Target, an N-acetyltransferase from Propionibacteriaceae: MDGPISRQDGRVTRTIEDLFPPFGVTITCGPLSMRPLRESDAPGFEDAVRTHGIYDDGRVMPFLTPWADAGDRIGVNLLQQLLWSNWATFSPDQWQLPFRVEFEGRFVGVQDVFTRTPFLATRTLETGSWLLRPEQGRGTGTLMRQAVCAFAFDDLGAERMASGAFLGNERSLGVSRKVGYVPNGVHRLPQPDGEGWREELQLLLTPDAFVRPSDPVVCTGVDAFRRFIGLDAESDAPS

Starting design, a 71-residue minibinder: MKKKINSTNLFYKSREVILEGVKEGLTQKQIKEKLRKFLREFYDDEVAENALEELMWGHRGIFVQFGVKES

Predicted starting complex, target first:
């Protein structure tokens, strides 16, 4: 009983990123910075979308569901239908990183990357993206797609990137063309605001066709993320 | 002739179909089939199948929230 007090204070020694590595992934490319959307982003996200809108002048609805038309429910829908469900279902077989995108420190939109099919089996990732309306037509959409594709190819070992855009969405198709995507088929999907269907062009990008950005793409949190999604399985423990 | 549905009704109705399946104790596979049948009331097979994949992805959090088994 003569030994010193065996005290362990209650200090917190692990970060949220230590517990959940997807939160620790960051991507930068020149004036562009991207990190996963978090709960604290929801009020600003809602305010920006309500204030500025996201639909282009062509009036083409770019999404199957009109989430941006939800008014004062945009923020709670982001939490309930994207963030909480995404984090709760995050696994090596099924994951999504919805990146909050800043350009010169200003929130401009979202760049998403996700597993439509199991990544370990198919080495294929899919992207979706949108910009606040004032931020469109300035090259930012191309840059953020280039940044996330560089992350996918160089850090995750993706062999293919997939994307889709409804025919008539010329701004999105232009971005894909500039990045090096090629057509890979056509799907019919429901009309979002009417009856019937419309066509979505499927797009495919390979490393050989990828047009890289002029600025270096710098990623952090990659090693922990790779282990978390099962890419570096030297450990005995499942992630 | 197929029934008509707008995008708002599609989103909410598909969620209702999934939650109904959860209450019935269905697996994810069984819920997917339930949702496929619902979509075929409104769309031909190709459109219904493409919509099904989007909606199953979009509503995936429900299965974790309620502990729904895959099969």
């Amino acid at each position: 009983m003569d030994g010193p007090i065996s005290r362990q204070d209650g200090r917190v020694t692990r970060t949220i990123e230590d517990l959940f590595p997807p939160f620790g992934v960051t991507i930068t490319c020149g004036p562009l910075s991207m990190r996963p959307l978090r709960e604290s982003d929801a009020p600003g996200f809602e305010d920006a979308v309500r204030t500025h809108g996201i639909y282009d002048d062509g009036r083409v609805m770019p999404f199957l569901t009109p989430w941006a038309d939800a008014g004062d429910r945009i923020g709670v829908n982001l939490l309930q239908q994207l963030l909480w469900s995404n984090w709760a279902t995050f696994s090596p077989d099924q994951w999504q990183l919805p990146f909050r995108v800043e350009f010169e420190g200003r929130f401009v939109g979202v760049q998403d990357v996700f597993t439509r099919t199991p990544f370990l089996a198919t080495r294929t990732l899919e992207t979706g993206s949108w910009l606040l309306r004032p931020e469109q037509g300035r090259g930012t959409g191309t840059l953020m797609r280039q940044a996330v594709c560089a992350f996918a190819f160089d850090d995750l070992g993706a062999e293919r990137m997939a994307s889709g855009a409804f025919l008539g969405n010329e701004r999105s198709l232009g971005v894909s063309r500039k990045v090096g995507y090629v057509p890979n088929g056509v799907h019919r999907l429901p009309q979002p605001d009417g009856e019937g269907w419309r066509e979505e062009l499927q797009l495919l990008l390979t490393p050989d066709a990828f047009v890289r950005p002029s600025d270096p793409v710098v990623c952090t949190g990659v090693d922990a993320f790779r282990r978390f999604i099962g890419l570096d399985a030297e450990s005995d423990a499942p992630s | 002739m197929k029934k008509k549905i707008n995008s708002t009704n599609l989103f909410y109705k598909s969620r209702e179909v999934i939650l109904e399946g959860v209450k019935e104790g269905l697996t994810q596979k069984q819920i997917k089939e339930k949702l496929r049948k619902f979509l075929r009331e409104f769309y031909d097979d190709e459109v219904a199948e493409n919509a099904l994949e989007e909606l199953m992805w979009g509503h995936r959090g429900i299965f974790v929230q309620f502990g729904v088994k895959e099969s």

The site on the target comprises a polar helical surface (Q81, S85, N86, T89), strand residues (Q96, F114, H187 to P190) and loops around L64, Q94, R116 and P192 to E195. All structures and binding effects described here are computed, and none has been measured. Each step applies one or more swaps to the template, meaning the best binder so far. The first template is the starting design, which cannot be placed reliably on the target.

Step 1 is G61H+K69P, and its predicted binding surpasses that of the template. The binder now adopts a defined pose, with H61 in helix 3 resting against target Q81 and S85, while P69, in a loop, makes no lasting contact. The imidazole plausibly supplies a packing surface that glycine lacks, although the swaps are not tested separately. Both are carried forward.

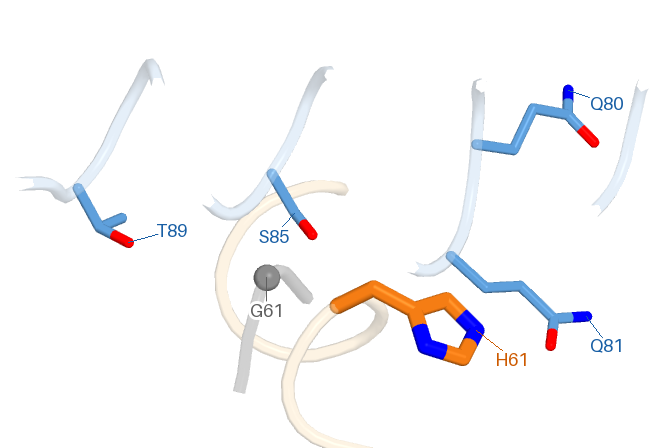
G61H near target Q81, S85 and T89, with the old side chain in gray, the new one in orange and target residues in blue. These views use one predicted model apiece and draw its polar contacts as dashes; the text follows the consensus of the predictions, so the two can differ.

Step 2 is H61Q, which, from what the model says, likely diminishes binding greatly. The histidine lies against target Q81 and S85, whereas the glutamine variant has no dependable pose. Glutamine can also form hydrogen bonds, so polarity alone seems not to replace the ring.

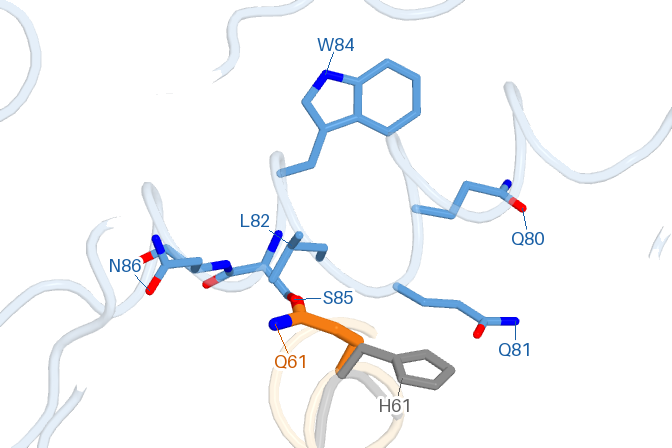
H61Q laid onto the template's pose, near target Q81, S85 and N86.

In step 3, the E54Y+H61G variant is predicted to engage the target about as strongly as the template does. Position 54, in helix 3, stays against target L64 but trades a salt bridge with R116 for a hydrogen bond to T65. The backbone of G61 hydrogen-bonds to target S85. Binder W57 moves from target R116 to Q94 and Q96, R60 gains a hydrogen bond to target N86, and S7 loses its packing against target P192. These changes may offset one another, and the template keeps E54 and H61.

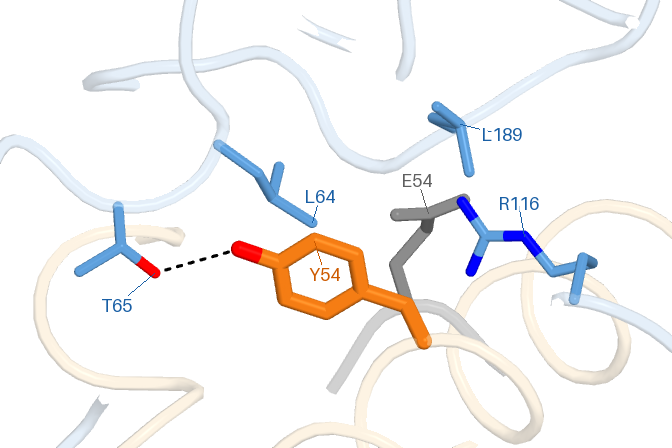
E54Y among target L64, T65, R116 and L189.

Applied in step 4, S7L is predicted to be highly detrimental to binding. S7, in helix 1, sits against target P192 and hydrogen-bonds to its backbone, while its own backbone pairs with that of target G194. With leucine, no reliable pose remains. So close an approach to the loop probably calls for a small side chain with a hydroxyl.

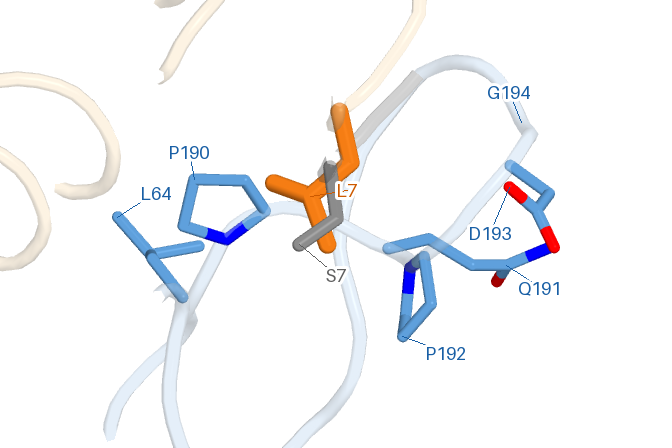
S7L beside target L64 and P190 to G194.

Computed affinity following V64A, step 5, turns out much lower. V64, in helix 3, leans on target T89, and the alanine variant cannot be placed with confidence. A single methyl group may be too short to preserve that packing.

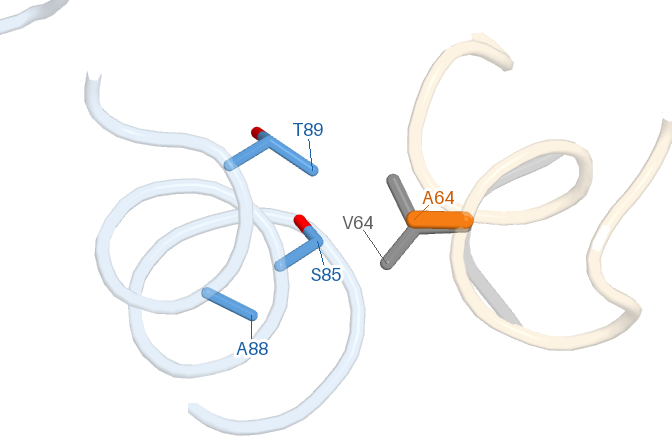
V64A laid onto the template's pose, near target S85, A88 and T89.

Step 6 is N6H+T8N, whose modelled binding trails far behind that of the template. Loop residue N6 only grazes target G194 and E195, and T8, in helix 1, has no persistent contact. The variant nevertheless loses its defined pose, which these sparse contacts do not explain.

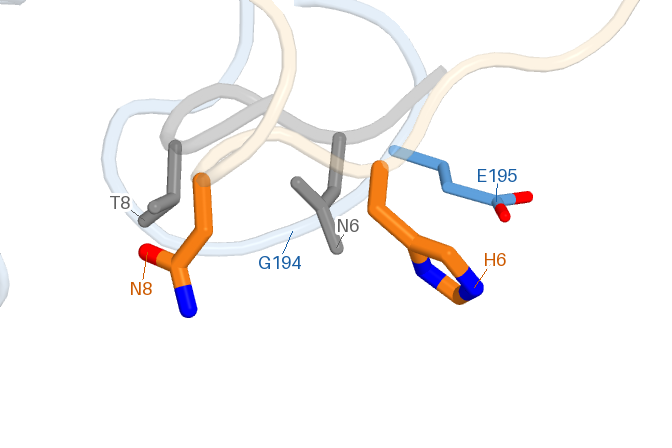
N6H+T8N laid onto the template's pose, near target G194 and E195.

Step 7 is Y43I+E46W, which the model indicates is likely to weaken binding sharply. In the template, loop residue Y43 lies against target P190, and E46, in helix 3, against target R188. The variant's placement is uncertain. Aromatic rings pack well on proline and acids complement arginine, so either swap could remove a suitable pairing.

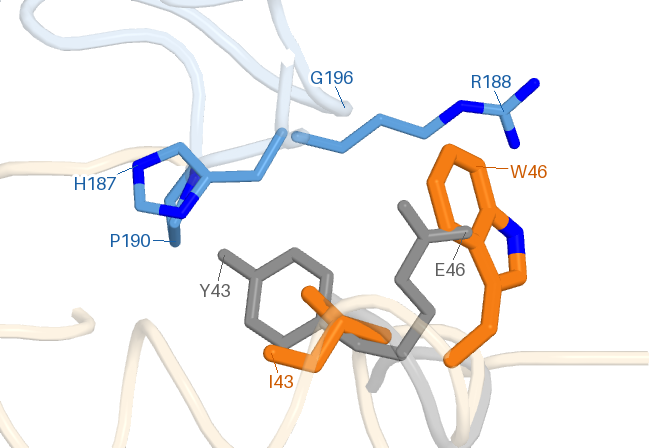
Y43I+E46W laid onto the template's pose, near target H187, R188 and P190.

In step 8, the E54D variant is expected to engage the target far less strongly than the template does. E54 touches target L64 and forms a salt bridge with R116, while D54 yields no trustworthy pose despite having the same charge. Since tyrosine is tolerated here alongside H61G, reach may matter more than charge.

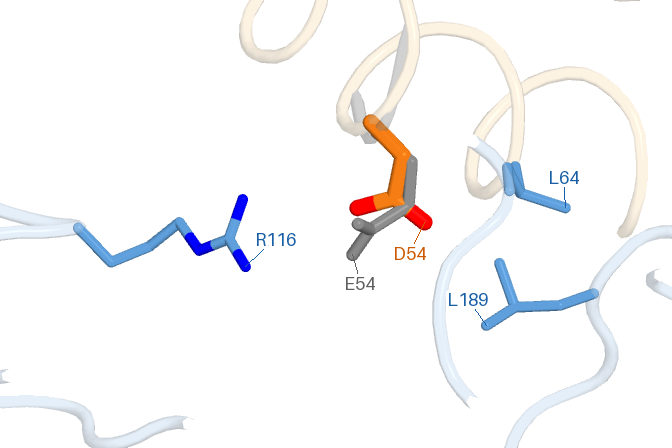
E54D laid onto the template's pose, near target L64, R116 and L189.

Applied in step 9, I5M+R60H is predicted to be very harmful to binding. Loop residue I5 merely brushes target G194 and E195, whereas R60, in helix 3, hydrogen-bonds to target Q96. The variant has no settled position on the target. Histidine may be too short to keep that bond, but an effect of I5M cannot be excluded.

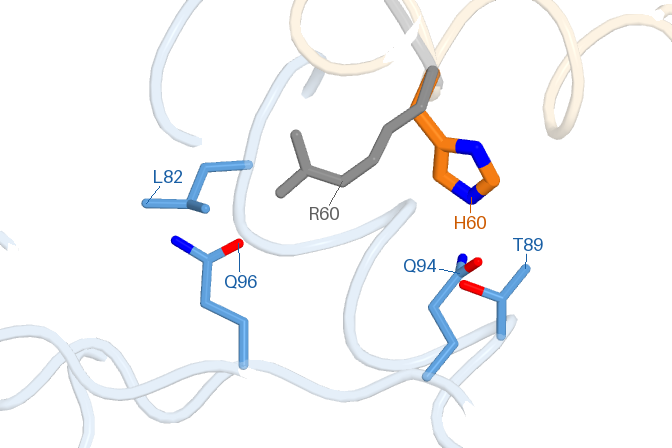
R60H laid onto the template's pose, near target T89, Q94 and Q96.

Predicted affinity after R15S, step 10, comes out far lower. R15, in helix 1, makes only marginal contact with target Q81, yet the serine variant lacks a reliable pose. That contact alone does not account for so large a loss.

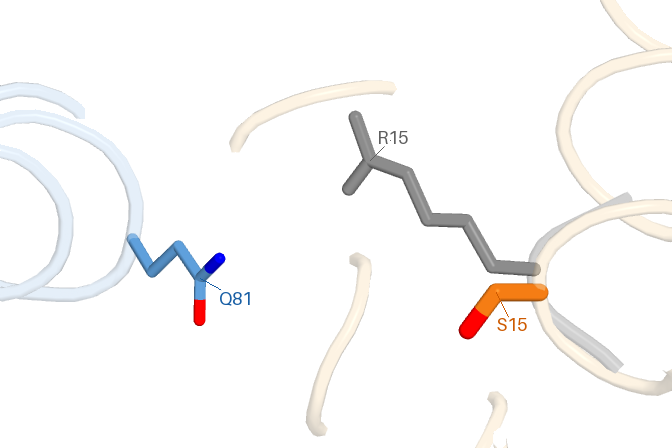
R15S laid onto the template's pose, near target Q81.

Step 11 is E46D, and its computed binding falls far short of the template's. E46 lies along target R188, and with aspartate the pose is no longer well defined. The swap keeps the charge but removes a methylene, suggesting that glutamate's length helps it meet the arginine. The template is still the design from step 1.

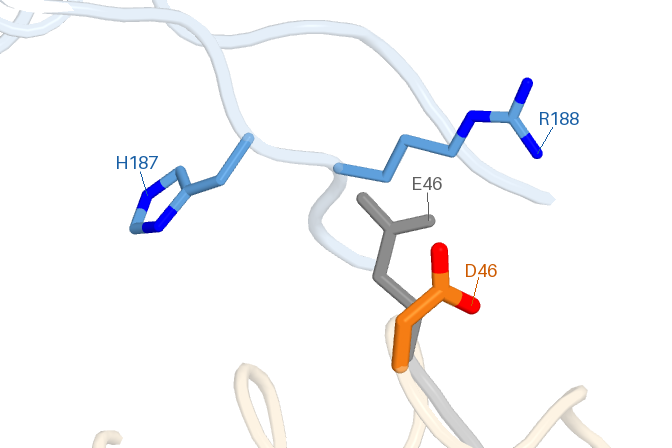
E46D laid onto the template's pose, near target H187 and R188.

Step 12 is F11W, which, according to the model, likely enhances binding. F11, in helix 1, contacts target T65, and W11 extends that packing to L64. The larger indole appears to cover more of this loop's nonpolar surface. The swap joins the template.

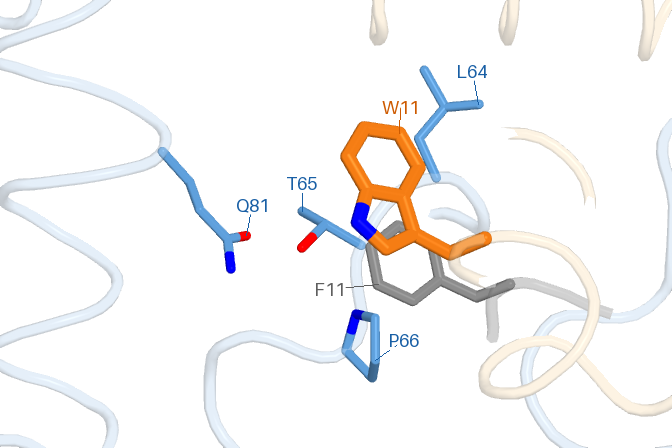
F11W beside target L64, T65, P66 and Q81.

In step 13, the W57F variant is predicted to engage the target more strongly than the template does. Either ring at this helix 3 position sits against target F114, T115 and R116, but with phenylalanine, binder H61 gains a hydrogen bond to target Q94. The smaller ring may let the helix settle more favorably while preserving its packing. F57 is carried forward.

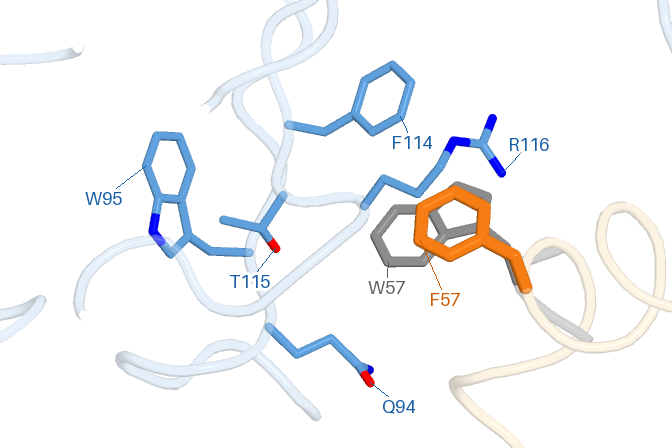
W57F beside target Q94, F114, T115 and R116.

Applied in step 14, L10M+Q65M is predicted to be beneficial for binding. In helix 3, Q65 rests on target T89, and M65 reaches S85 as well. In helix 1, M10 gives up the contact that L10 makes with target P190. Elsewhere, binder S7 gains a hydrogen bond to the backbone of target L64 and packing against T65, and binder N50 meets target L189. The flexible, nonpolar M65 may fit the helical surface better, or M10 may let helix 1 reseat. Their effects are not separated, and both enter the template.

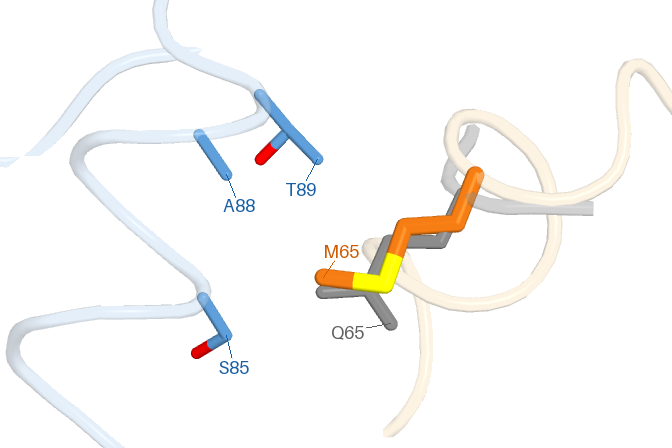
Q65M beside target S85, A88 and T89.

Modelled affinity following F42K+V64S, step 15, turns out much lower. F42, in helix 2, has no stable target contact, while K42 forms a salt bridge with target E195. S64 only skims target T89, against which valine packs. The pose shifts: binder I5 meets target D69, and N9 and M10 hydrogen-bond to the backbone of target P192. Meanwhile, binder K4 loses its packing and salt bridge with E195, and S7 its bond to L64. Weaker packing at position 64 would agree with V64A, although K42 may also contribute by competing with K4. Neither swap is kept.

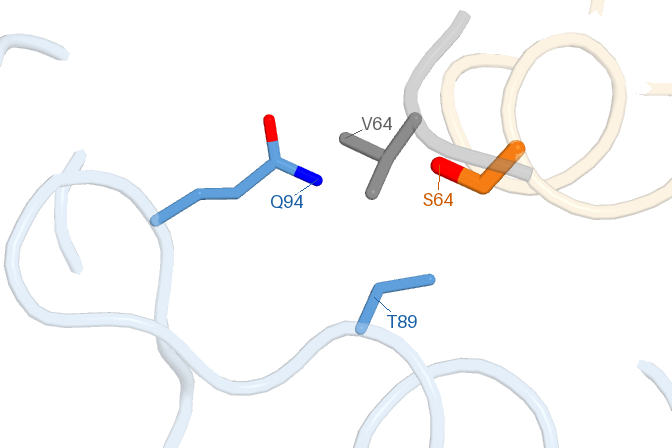
V64S near target T89 and Q94.

Step 16 is G67N, whose predicted binding resembles that of the template. Neither residue at this loop position maintains contact with the target, which probably explains the tolerance. The template keeps G67.

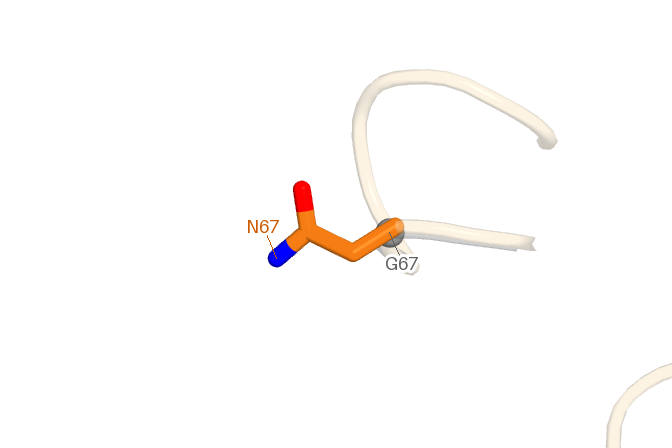
G67N, with no target residue close enough to be drawn.

The best design is the template from step 14, carrying L10M+F11W+W57F+G61H+Q65M+K69P. It is predicted to bind far better than the starting design, and its interface is modelled with confidence.

Final design: MKKKINSTNMWYKSREVILEGVKEGLTQKQIKEKLRKFLREFYDDEVAENALEELMFGHRHIFVMFGVPES

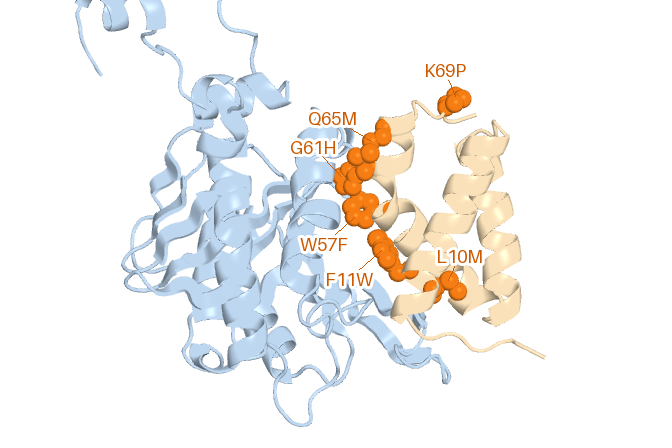
The whole final complex, with the target in pale blue, the binder in pale orange and side chains that differ from the start as orange spheres.

Against this target, the predictions favor a binder whose helix 3 carries most of the interface. Glutamates at 46 and 54 form salt bridges with target R188 and R116, respectively, while binder Y43, V47, N50 and A51 cover the target strand from H187 to P190. At 57, phenylalanine is preferred to tryptophan against target F114 to R116. Further along, the favored set is a long hydrogen-bond donor, R60, for target Q96, with the H61 ring and the nonpolar V64 and M65 on the surface around target S85 and T89. Support for R60 and M65 comes only from contacts and paired swaps.

Near the binder's N-terminus, the predictions favor K4 opposite target E195, a small hydroxyl-bearing S7 between target L64 and P192, and a large aromatic at 11. In the final model, W11 hydrogen-bonds to target Q81, as does Y12, rather than packing on L64 and T65. The changes they disfavor are shortening either glutamate to aspartate, shrinking V64, placing leucine at 7 or glutamine at 61, and replacing R15 with serine, even though that arginine makes little contact with the target.